# Substitutions in a nanobody against a Lacticaseibacillus phage infection protein

Target, phage infection protein from Lacticaseibacillus (possibly a single domain): METKSKILALFVTNTDGYITGYQQEFYDGKEWQTPFDTTNAVEVAPGDLDTIVIGATKLIDGQLVLDTSKQAELEAEAN

Starting nanobody, numbered sequentially along the chain: EVQLVESGGGLVQAGGSLRLSCVASGITTRLKSMAWYRQPPGNERDWVATIQDHWEYYADSVKGRFTVSRDNAKNTLYLQMNSLEPEDTATYYCWDFNRQIWGQGTLVTVSS

Predicted structure:
């Protein structure tokens, strides 16, 4: 198994700019795979990807930013 | 802390099917970027399949036979294995790319 401190990720956003999904590079046991268009991809720490709240996190100037008001709204709807 | 626990392994005849499960225990969010690897007896751990959101990727040796999926409500990753061959004999592990943790493994033995 091979790992990196930063990996390439491509984010998918809705019309309001909230992240709804992402693809990331991964090690397949022989080489690193990037099975997506890397043009708008950014380097992130894998631990940062784990913090994403789908529908409430935005990518702003290359940084993941949680909208806590939106998060609270989503949690209220799920209950 | 998050732990991954695989299950569903066993002995099956060639041509048979098995479904493996990998349950994430802990308090954290959905499984987002996960993979299955396998370690044949006496060999290194090989990649089998990756799932990221809705995207699925497969090693050439398993394409068309194996399907990775997940159930976010149960925090469970699945590997449906069809048309099993003796070469599929291995301990199967799930992997969380973002938390960088392995499960303990589940043994699959495919007899000819």
């Amino acid at each position: 198994m091979e790992t990196k401190s930063k990996i390439l990720a491509l984010f998918v956003t809705n019309t309001d700019g909230y992240i709804t999904g992402y693809q990331q590079e991964f090690y397949d046991g022989k080489e690193w795979q990037t099975p997506f268009d890397t043009t708008n991809a950014v380097e992130v720490a894998p631990g940062d990807l784990d913090t994403i709240v789908i529908g409430a996190t935005k990518l702003i100037d290359g940084q993941l930013v949680l909208d806590t008001s939106k998060q609270a709204e989503l949690e209220a709807e799920a209950n | 802390e998050v732990q991954l626990v695989e299950s569903g392994g066993g002995l099956v005849q060639a041509g048979g099917s098995l479904r493996l499960s990998c349950v994430a225990s802990g308090i954290t969010t959905r499984l987002k970027s996960m993979a299955w690897y396998r370690q044949p007896p006496g060999n290194e751990r090989d990649w089998v399949a990756t799932i990221q959101d809705h995207w699925e990727y497969y090693a050439d040796s398993v394409k068309g036979r194996f399907t990775v999926s997940r159930d976010n409500a149960k925090n469970t990753l699945y590997l449906q294995m069809n048309s099993l061959e003796p070469e599929d004999t291995a301990t199967y592990y799930c992997w969380d790319f973002n938390r960088q943790i392995w499960g303990q493994g589940t043994l699959v033995t495919v007899s000819s």

All structures and binding outcomes here were computed, and none was measured.

## Round 1

With methionine in place of Gln52, leucine in place of Asp53 and lysine in place of Tyr57 in the binder's CDR2, predicted binding went down. Gln52 had hydrogen-bonded to the backbone of target Gln24, while Asp53 was peripheral. Binder Tyr57 had hydrogen-bonded to target Gln23 and rested against Phe26 and Pro35. The variant could not be placed reliably, leaving its new contacts unknown.

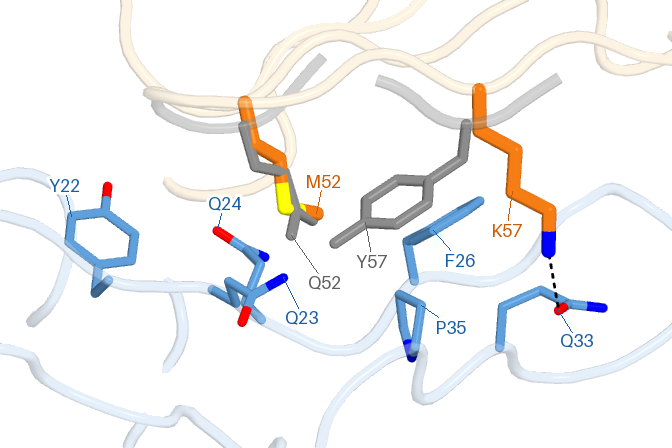
Methionine and lysine in place of binder Gln52 and Tyr57 near target Gln23, Gln24 and Phe26, with old side chains gray, new ones orange and target residues blue. Throughout, dashed lines are the polar contacts of just the one model drawn; the text counts only contacts that most of the models share.

## Round 2

When the starting binder received arginine in place of Lys32, leucine in place of Ser33 and proline in place of Tyr57, modelled binding declined. In CDR1, Lys32 had lain against target Tyr22 and Ile54 and hydrogen-bonded to the Ile52 backbone. Leucine and proline could not reproduce the old side-chain hydrogen bonds to target Gln24 and Gln23, a plausible cost, though no dependable pose emerged.

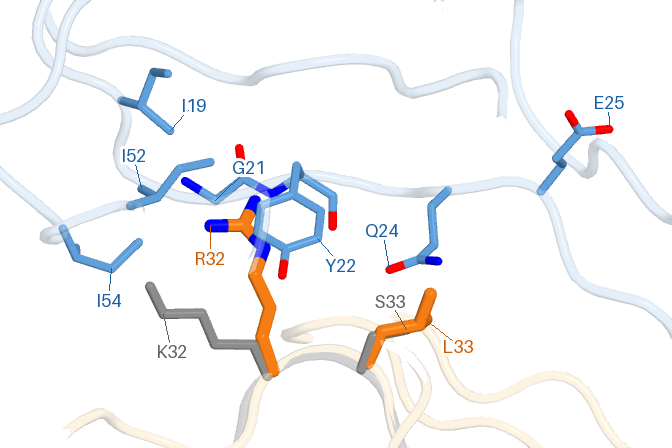
Arginine and leucine in place of binder Lys32 and Ser33, overlaid on the earlier pose near target Tyr22, Gln24 and Ile52.

## Round 3

With aspartate alone in place of binder Ser33, interaction with the target was predicted to be disfavoured. The small serine had sat against target Gln24 and hydrogen-bonded to it. Aspartate's placement was uncertain, but its extra size or charge probably suited this close approach poorly.

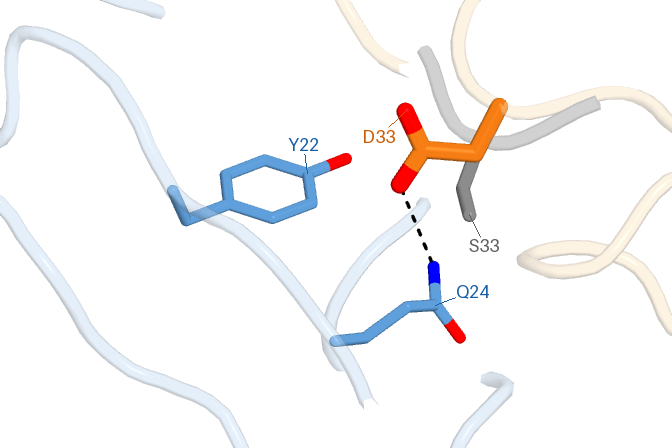
Aspartate in place of binder Ser33, beside target Tyr22 and Gln24.

## Round 4

The binder bearing leucine in place of Gln52, valine in place of Asp53 and threonine in place of Phe97 was predicted to engage less tightly than the starting design. Leucine lacked the amide that had bonded to the target's Gln24 backbone, and threonine removed a CDR3 ring from beside target Phe26. Either could have mattered; the new geometry was unresolved.

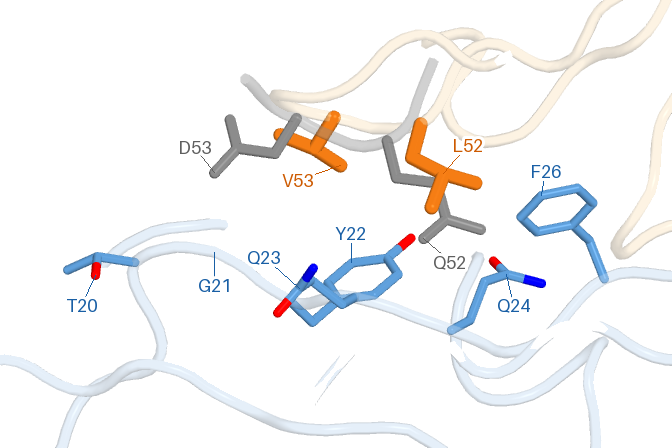
Leucine and valine in place of binder Gln52 and Asp53, near target Gly21, Tyr22 and Gln24.

## Round 5

Arginine in place of binder Gln52 gave a computed loss in affinity. Glutamine had fitted against target Gln23 and Gln24, bonding to that strand's backbone. No trustworthy arrangement was found for arginine, which may have been too long, or too costly to strip of water, for the same role.

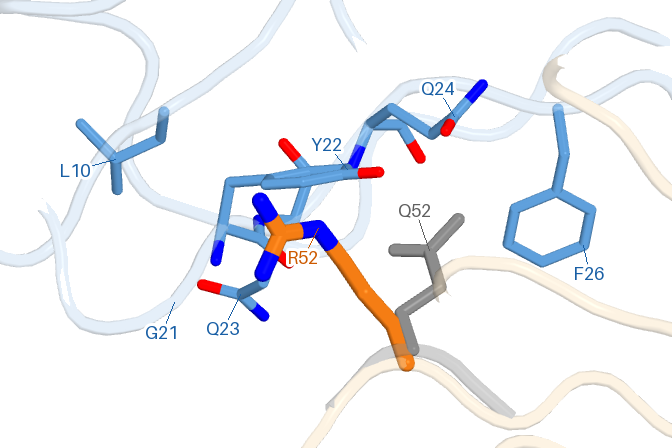
Arginine in place of binder Gln52, overlaid on the earlier pose near target Gln23 and Gln24.

## Round 6

For the modelled complex, glutamate in place of binder Gln100 was an affinity-enhancing change. This CDR3 glutamine had only grazed target Thr3, Lys4 and Pro46, whereas glutamate settled against Thr3. A negative charge near target Lys4 may also have helped, although no salt bridge appeared. Glu100 was carried forward in the best design so far.

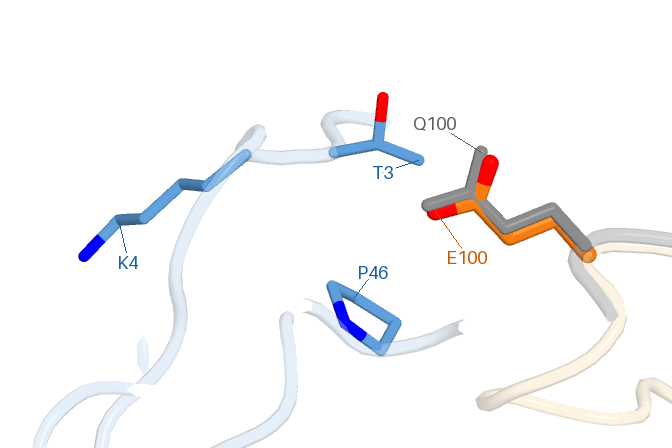
Glutamate in place of binder Gln100, near target Thr3, Lys4 and Pro46.

## Round 7

With glycine in place of binder Thr29, leucine in place of Asn98 and proline in place of Arg99, predicted binding fell. Thr29 had been marginal, but in CDR3 Asn98 had hydrogen-bonded to target Tyr22 and Gln24, and binder Arg99 had formed a salt bridge with target Asp50. The replacements could supply none of that polar chemistry, a possible reason the variant lacked a clear pose.

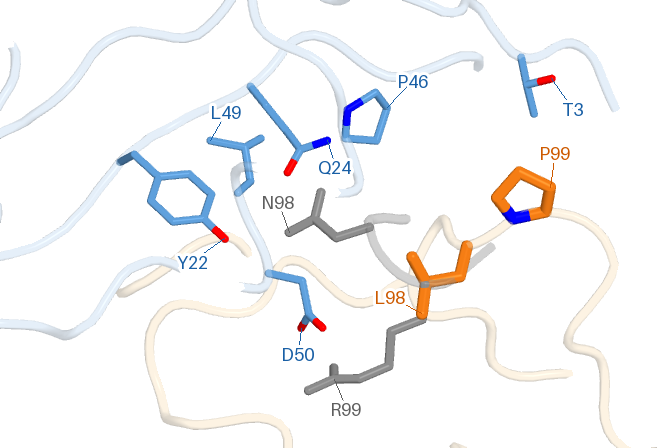
Leucine and proline in place of binder Asn98 and Arg99, overlaid on the earlier pose near target Tyr22, Gln24 and Asp50.

## Round 8

When valine in place of Thr29, glycine in place of Asp53 and proline in place of Tyr57 entered the best design so far, modelled binding declined sharply. In that design, Asp53 had hydrogen-bonded to the target's Tyr22 backbone. Proline removed the ring lying against target Phe26 and Pro35 and, together with flexible glycine, may have distorted CDR2. The new contacts could not be established.

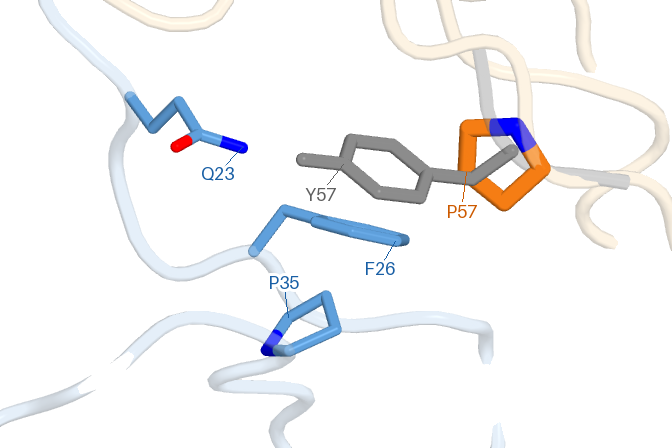
Proline in place of binder Tyr57, near target Gln23, Phe26 and Pro35.

## Round 9

With tryptophan in place of both Gln52 and Asn98 of the binder, the computed interaction was strongly disfavoured. Both amides had hydrogen-bonded to target Gln24, one to its backbone. Bulky indole rings probably fitted these polar sites badly, though the model was too uncertain to show a clash.

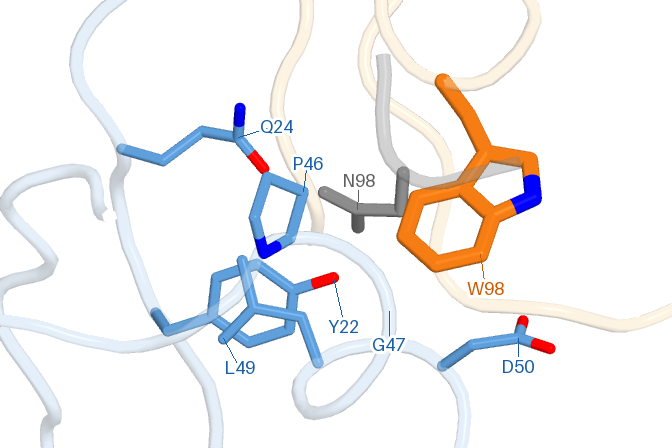
Tryptophan in place of binder Asn98, near target Tyr22, Gln24 and Leu49.

## Round 10

The binder bearing valine in place of Phe97, aspartate in place of Asn98 and methionine in place of Arg99 was predicted to engage far less tightly than the best design so far. These substitutions removed the ring beside target Phe26 and the positive partner of target Asp50, while adding an acid nearby. Charge repulsion was plausible, but there was no reliable pose to check.

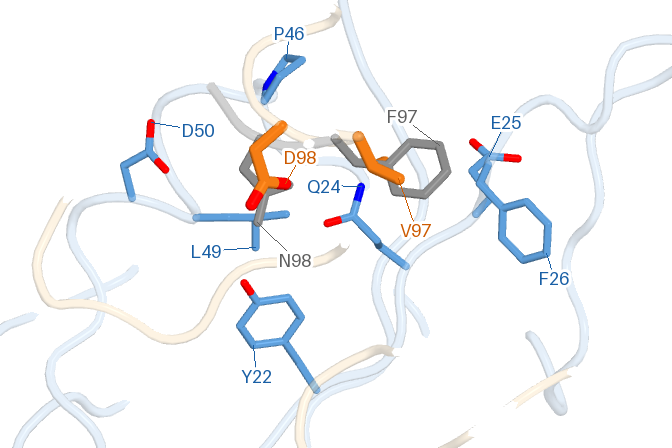
Valine and aspartate in place of binder Phe97 and Asn98, near target Gln24, Phe26 and Asp50.

## Round 11

Glycine in place of binder Arg30 and alanine in place of Asn98 gave a large computed gain in affinity. Neither residue at position 30 contacted the target steadily. Alanine gave up the hydrogen bonds to target Tyr22 and Gln24 but nestled against Leu49 and Asp50.

In CDR1, Thr29 gained a hydrogen bond to the target's Asp50 backbone, while binder Lys32 left target Ile54, met Asp50 and bonded to the Ile52 backbone. Glycine may have let the loop settle closer, but neither substitution was tested alone. Both were kept.

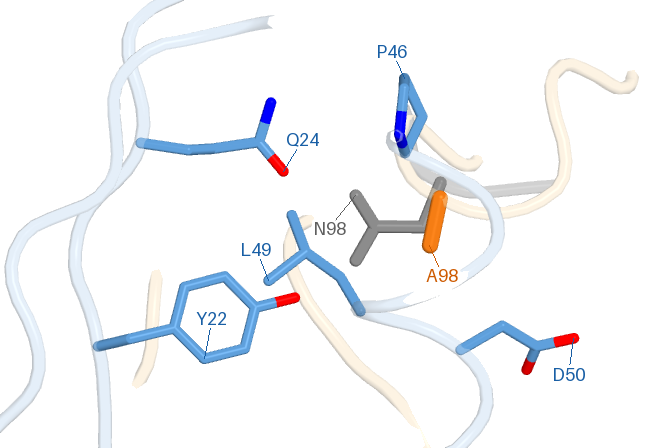
Alanine in place of binder Asn98, near target Gln24, Leu49 and Asp50.

## Round 12

For the modelled complex, histidine in place of binder Tyr57 with threonine in place of Glu100 was an affinity-reducing change. Histidine still lay against target Phe26 and Pro35 but lost the hydrogen bond to Gln23, perhaps for lack of reach. Threonine gave up the contact with target Thr3, and binder Ser33 lost its bond to target Gln24.

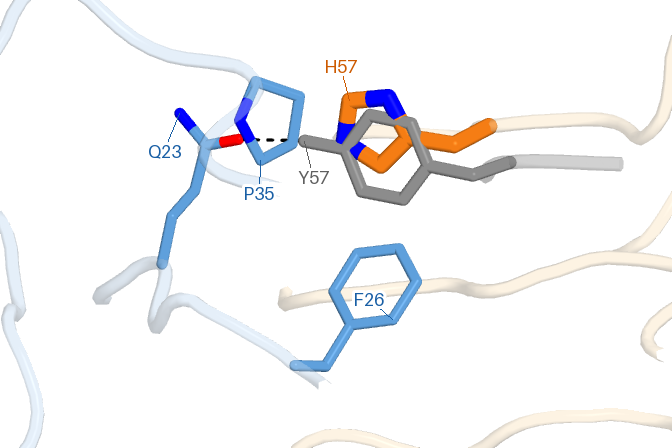
Histidine in place of binder Tyr57, near target Gln23, Phe26 and Pro35.

## Round 13

With isoleucine in place of binder Ser33 and serine in place of Phe97, predicted binding dropped steeply. Both original residues had touched target Gln24, the serine through a hydrogen bond, and the ring had also met target Phe26. The variant had no settled placement, but crowding at position 33 would be consistent with rounds 2 and 3.

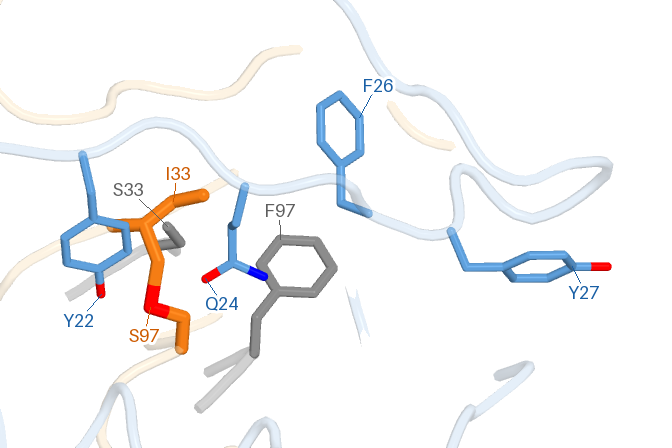
Isoleucine and serine in place of binder Ser33 and Phe97, near target Gln24 and Phe26.

## Round 14

When the binder received lysine in place of Thr29, tyrosine in place of Lys32 and lysine in place of Ser33, modelled binding declined greatly. The old side chains had hydrogen-bonded to target Asp50, the Ile52 backbone and Gln24, respectively. Larger residues probably disrupted this close CDR1 fit, although their positions remained undetermined.

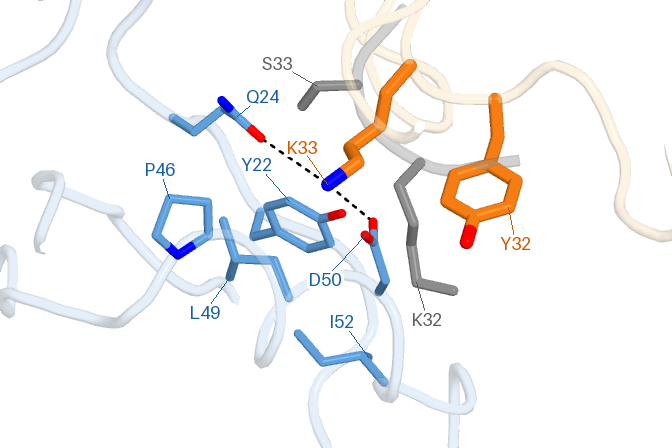
Tyrosine and lysine in place of binder Lys32 and Ser33, near target Tyr22, Gln24 and Ile52.

## Round 15

With glutamate in place of binder Asp53 and isoleucine in place of Arg99, the predicted interaction was heavily disfavoured. Glutamate kept the contact with target Gly21. Isoleucine still touched target Asp50 but could not form the salt bridge, the likelier cost, though it was not isolated. Binder Lys32 and Ala98 also lost contact with target Asp50 and Leu49, respectively.

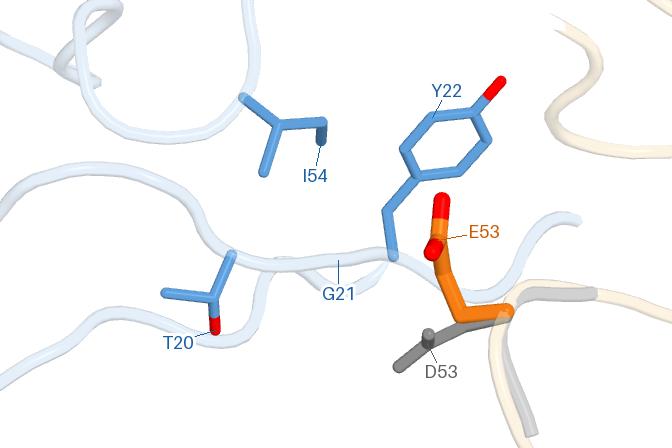
Glutamate in place of binder Asp53, near target Gly21 and Tyr22.

## Round 16

The binder bearing threonine in place of His54 and asparagine in place of both Phe97 and Ala98 was predicted to engage more tightly than the best design so far. Position 54 made no lasting contact before or after, and Asn97 largely gave up the packing against target Gln24 and Phe26. The restored Asn98 hydrogen-bonded to target Gln24 and touched Pro46 and Leu49.

Binder Lys32 and Asp53 gained backbone-mediated hydrogen bonds with target Tyr22. These gains may have outweighed the lost contacts of binder Lys32, Ser33 and Gln52 with target Asp50, Gln24 (the hydrogen bond only) and Gln23, respectively. All three substitutions were carried forward, with their separate contributions unknown.

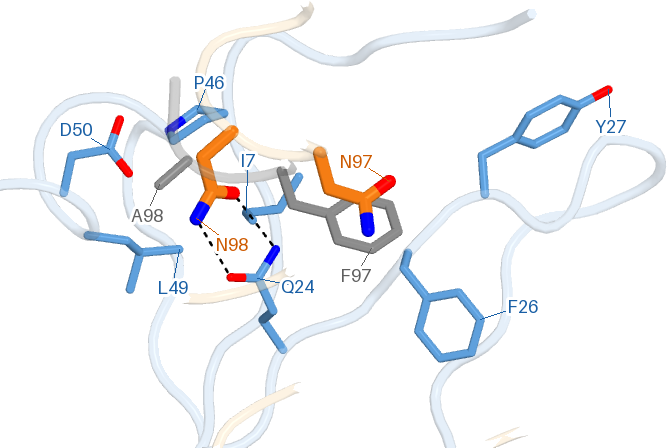
Asparagine in place of binder Phe97 and Ala98, near target Gln24, Phe26, Pro46 and Leu49.

## Round 17

Leucine in place of binder Asn98 gave a large computed loss in affinity. It lay against target Pro46, Leu49 and Asp50 but could not hydrogen-bond to Gln24. Binder Thr29 and Lys32 gained bonds to target Asp50, while binder Lys32 and Asp53 lost theirs to target Tyr22. The larger, nonpolar side chain seemingly shifted the binder away from that strand.

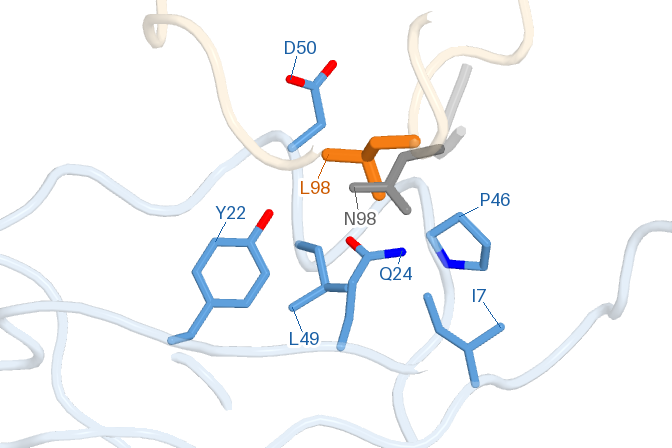
Leucine in place of binder Asn98, near target Gln24, Pro46, Leu49 and Asp50.

## Round 18

For the modelled complex, isoleucine in place of binder Thr29, arginine in place of Lys32 and serine in place of Asp53 made a strongly affinity-reducing change. Isoleucine lost the hold on target Asp50 and Thr51. Arginine traded bonds to target Tyr22 and Ile52 for a salt bridge with Asp50, and serine kept only part of the bonding to Tyr22. The new charge pair and added packing against target Ile54 and Gln23 apparently could not replace those backbone bonds.

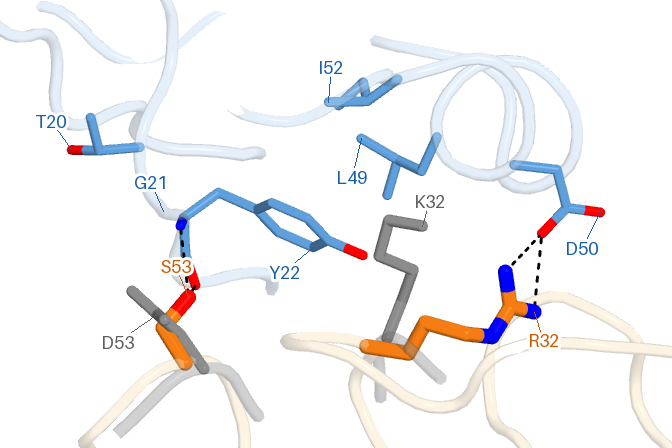
Arginine and serine in place of binder Lys32 and Asp53, near target Tyr22, Asp50 and Ile52.

## What the predictions favoured

The best design came from round 16 and was predicted to bind far better than the start. It carried Gly30, Thr54, Asn97 and Glu100, with position 98 back to asparagine.

Final nanobody: EVQLVESGGGLVQAGGSLRLSCVASGITTGLKSMAWYRQPPGNERDWVATIQDTWEYYADSVKGRFTVSRDNAKNTLYLQMNSLEPEDTATYYCWDNNREIWGQGTLVTVSS

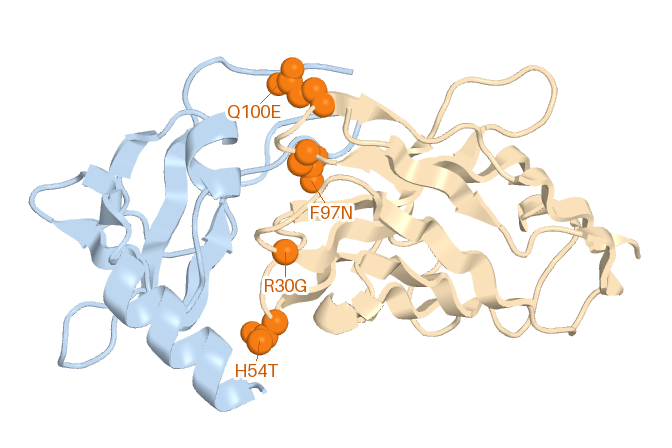
The final complex, with the target pale blue, the binder pale orange and side chains differing from the start as orange spheres.

The predictions favoured polar side chains that hydrogen-bonded along the target's Gly21 to Gln24 strand and around Asp50 to Ile52. On the binder, that meant Thr29, Lys32, Gln52 and Asp53, a small serine at 33, and a compact residue at 98, where alanine and asparagine each featured in a gain. Positive Arg99 paired with target Asp50, and glutamate at 100 suited the edge near target Thr3.

Binder Tyr57 offered both a ring for target Phe26 and Pro35 and a hydroxyl for Gln23. The binder's Tyr37, Trp47, Trp55, Trp95 and Trp102 supplied further packing around target Met1, Gln23 and Phe26, but were never varied. A ring at binder position 97 was dispensable in the final combination.

Single substitutions argued against aspartate at 33, arginine at 52 and leucine at 98. Combined ones suggested, less directly, avoiding bulk at 33, replacement of Lys32, Tyr57 or Arg99, and trading backbone hydrogen bonds for extra packing or charge pairs.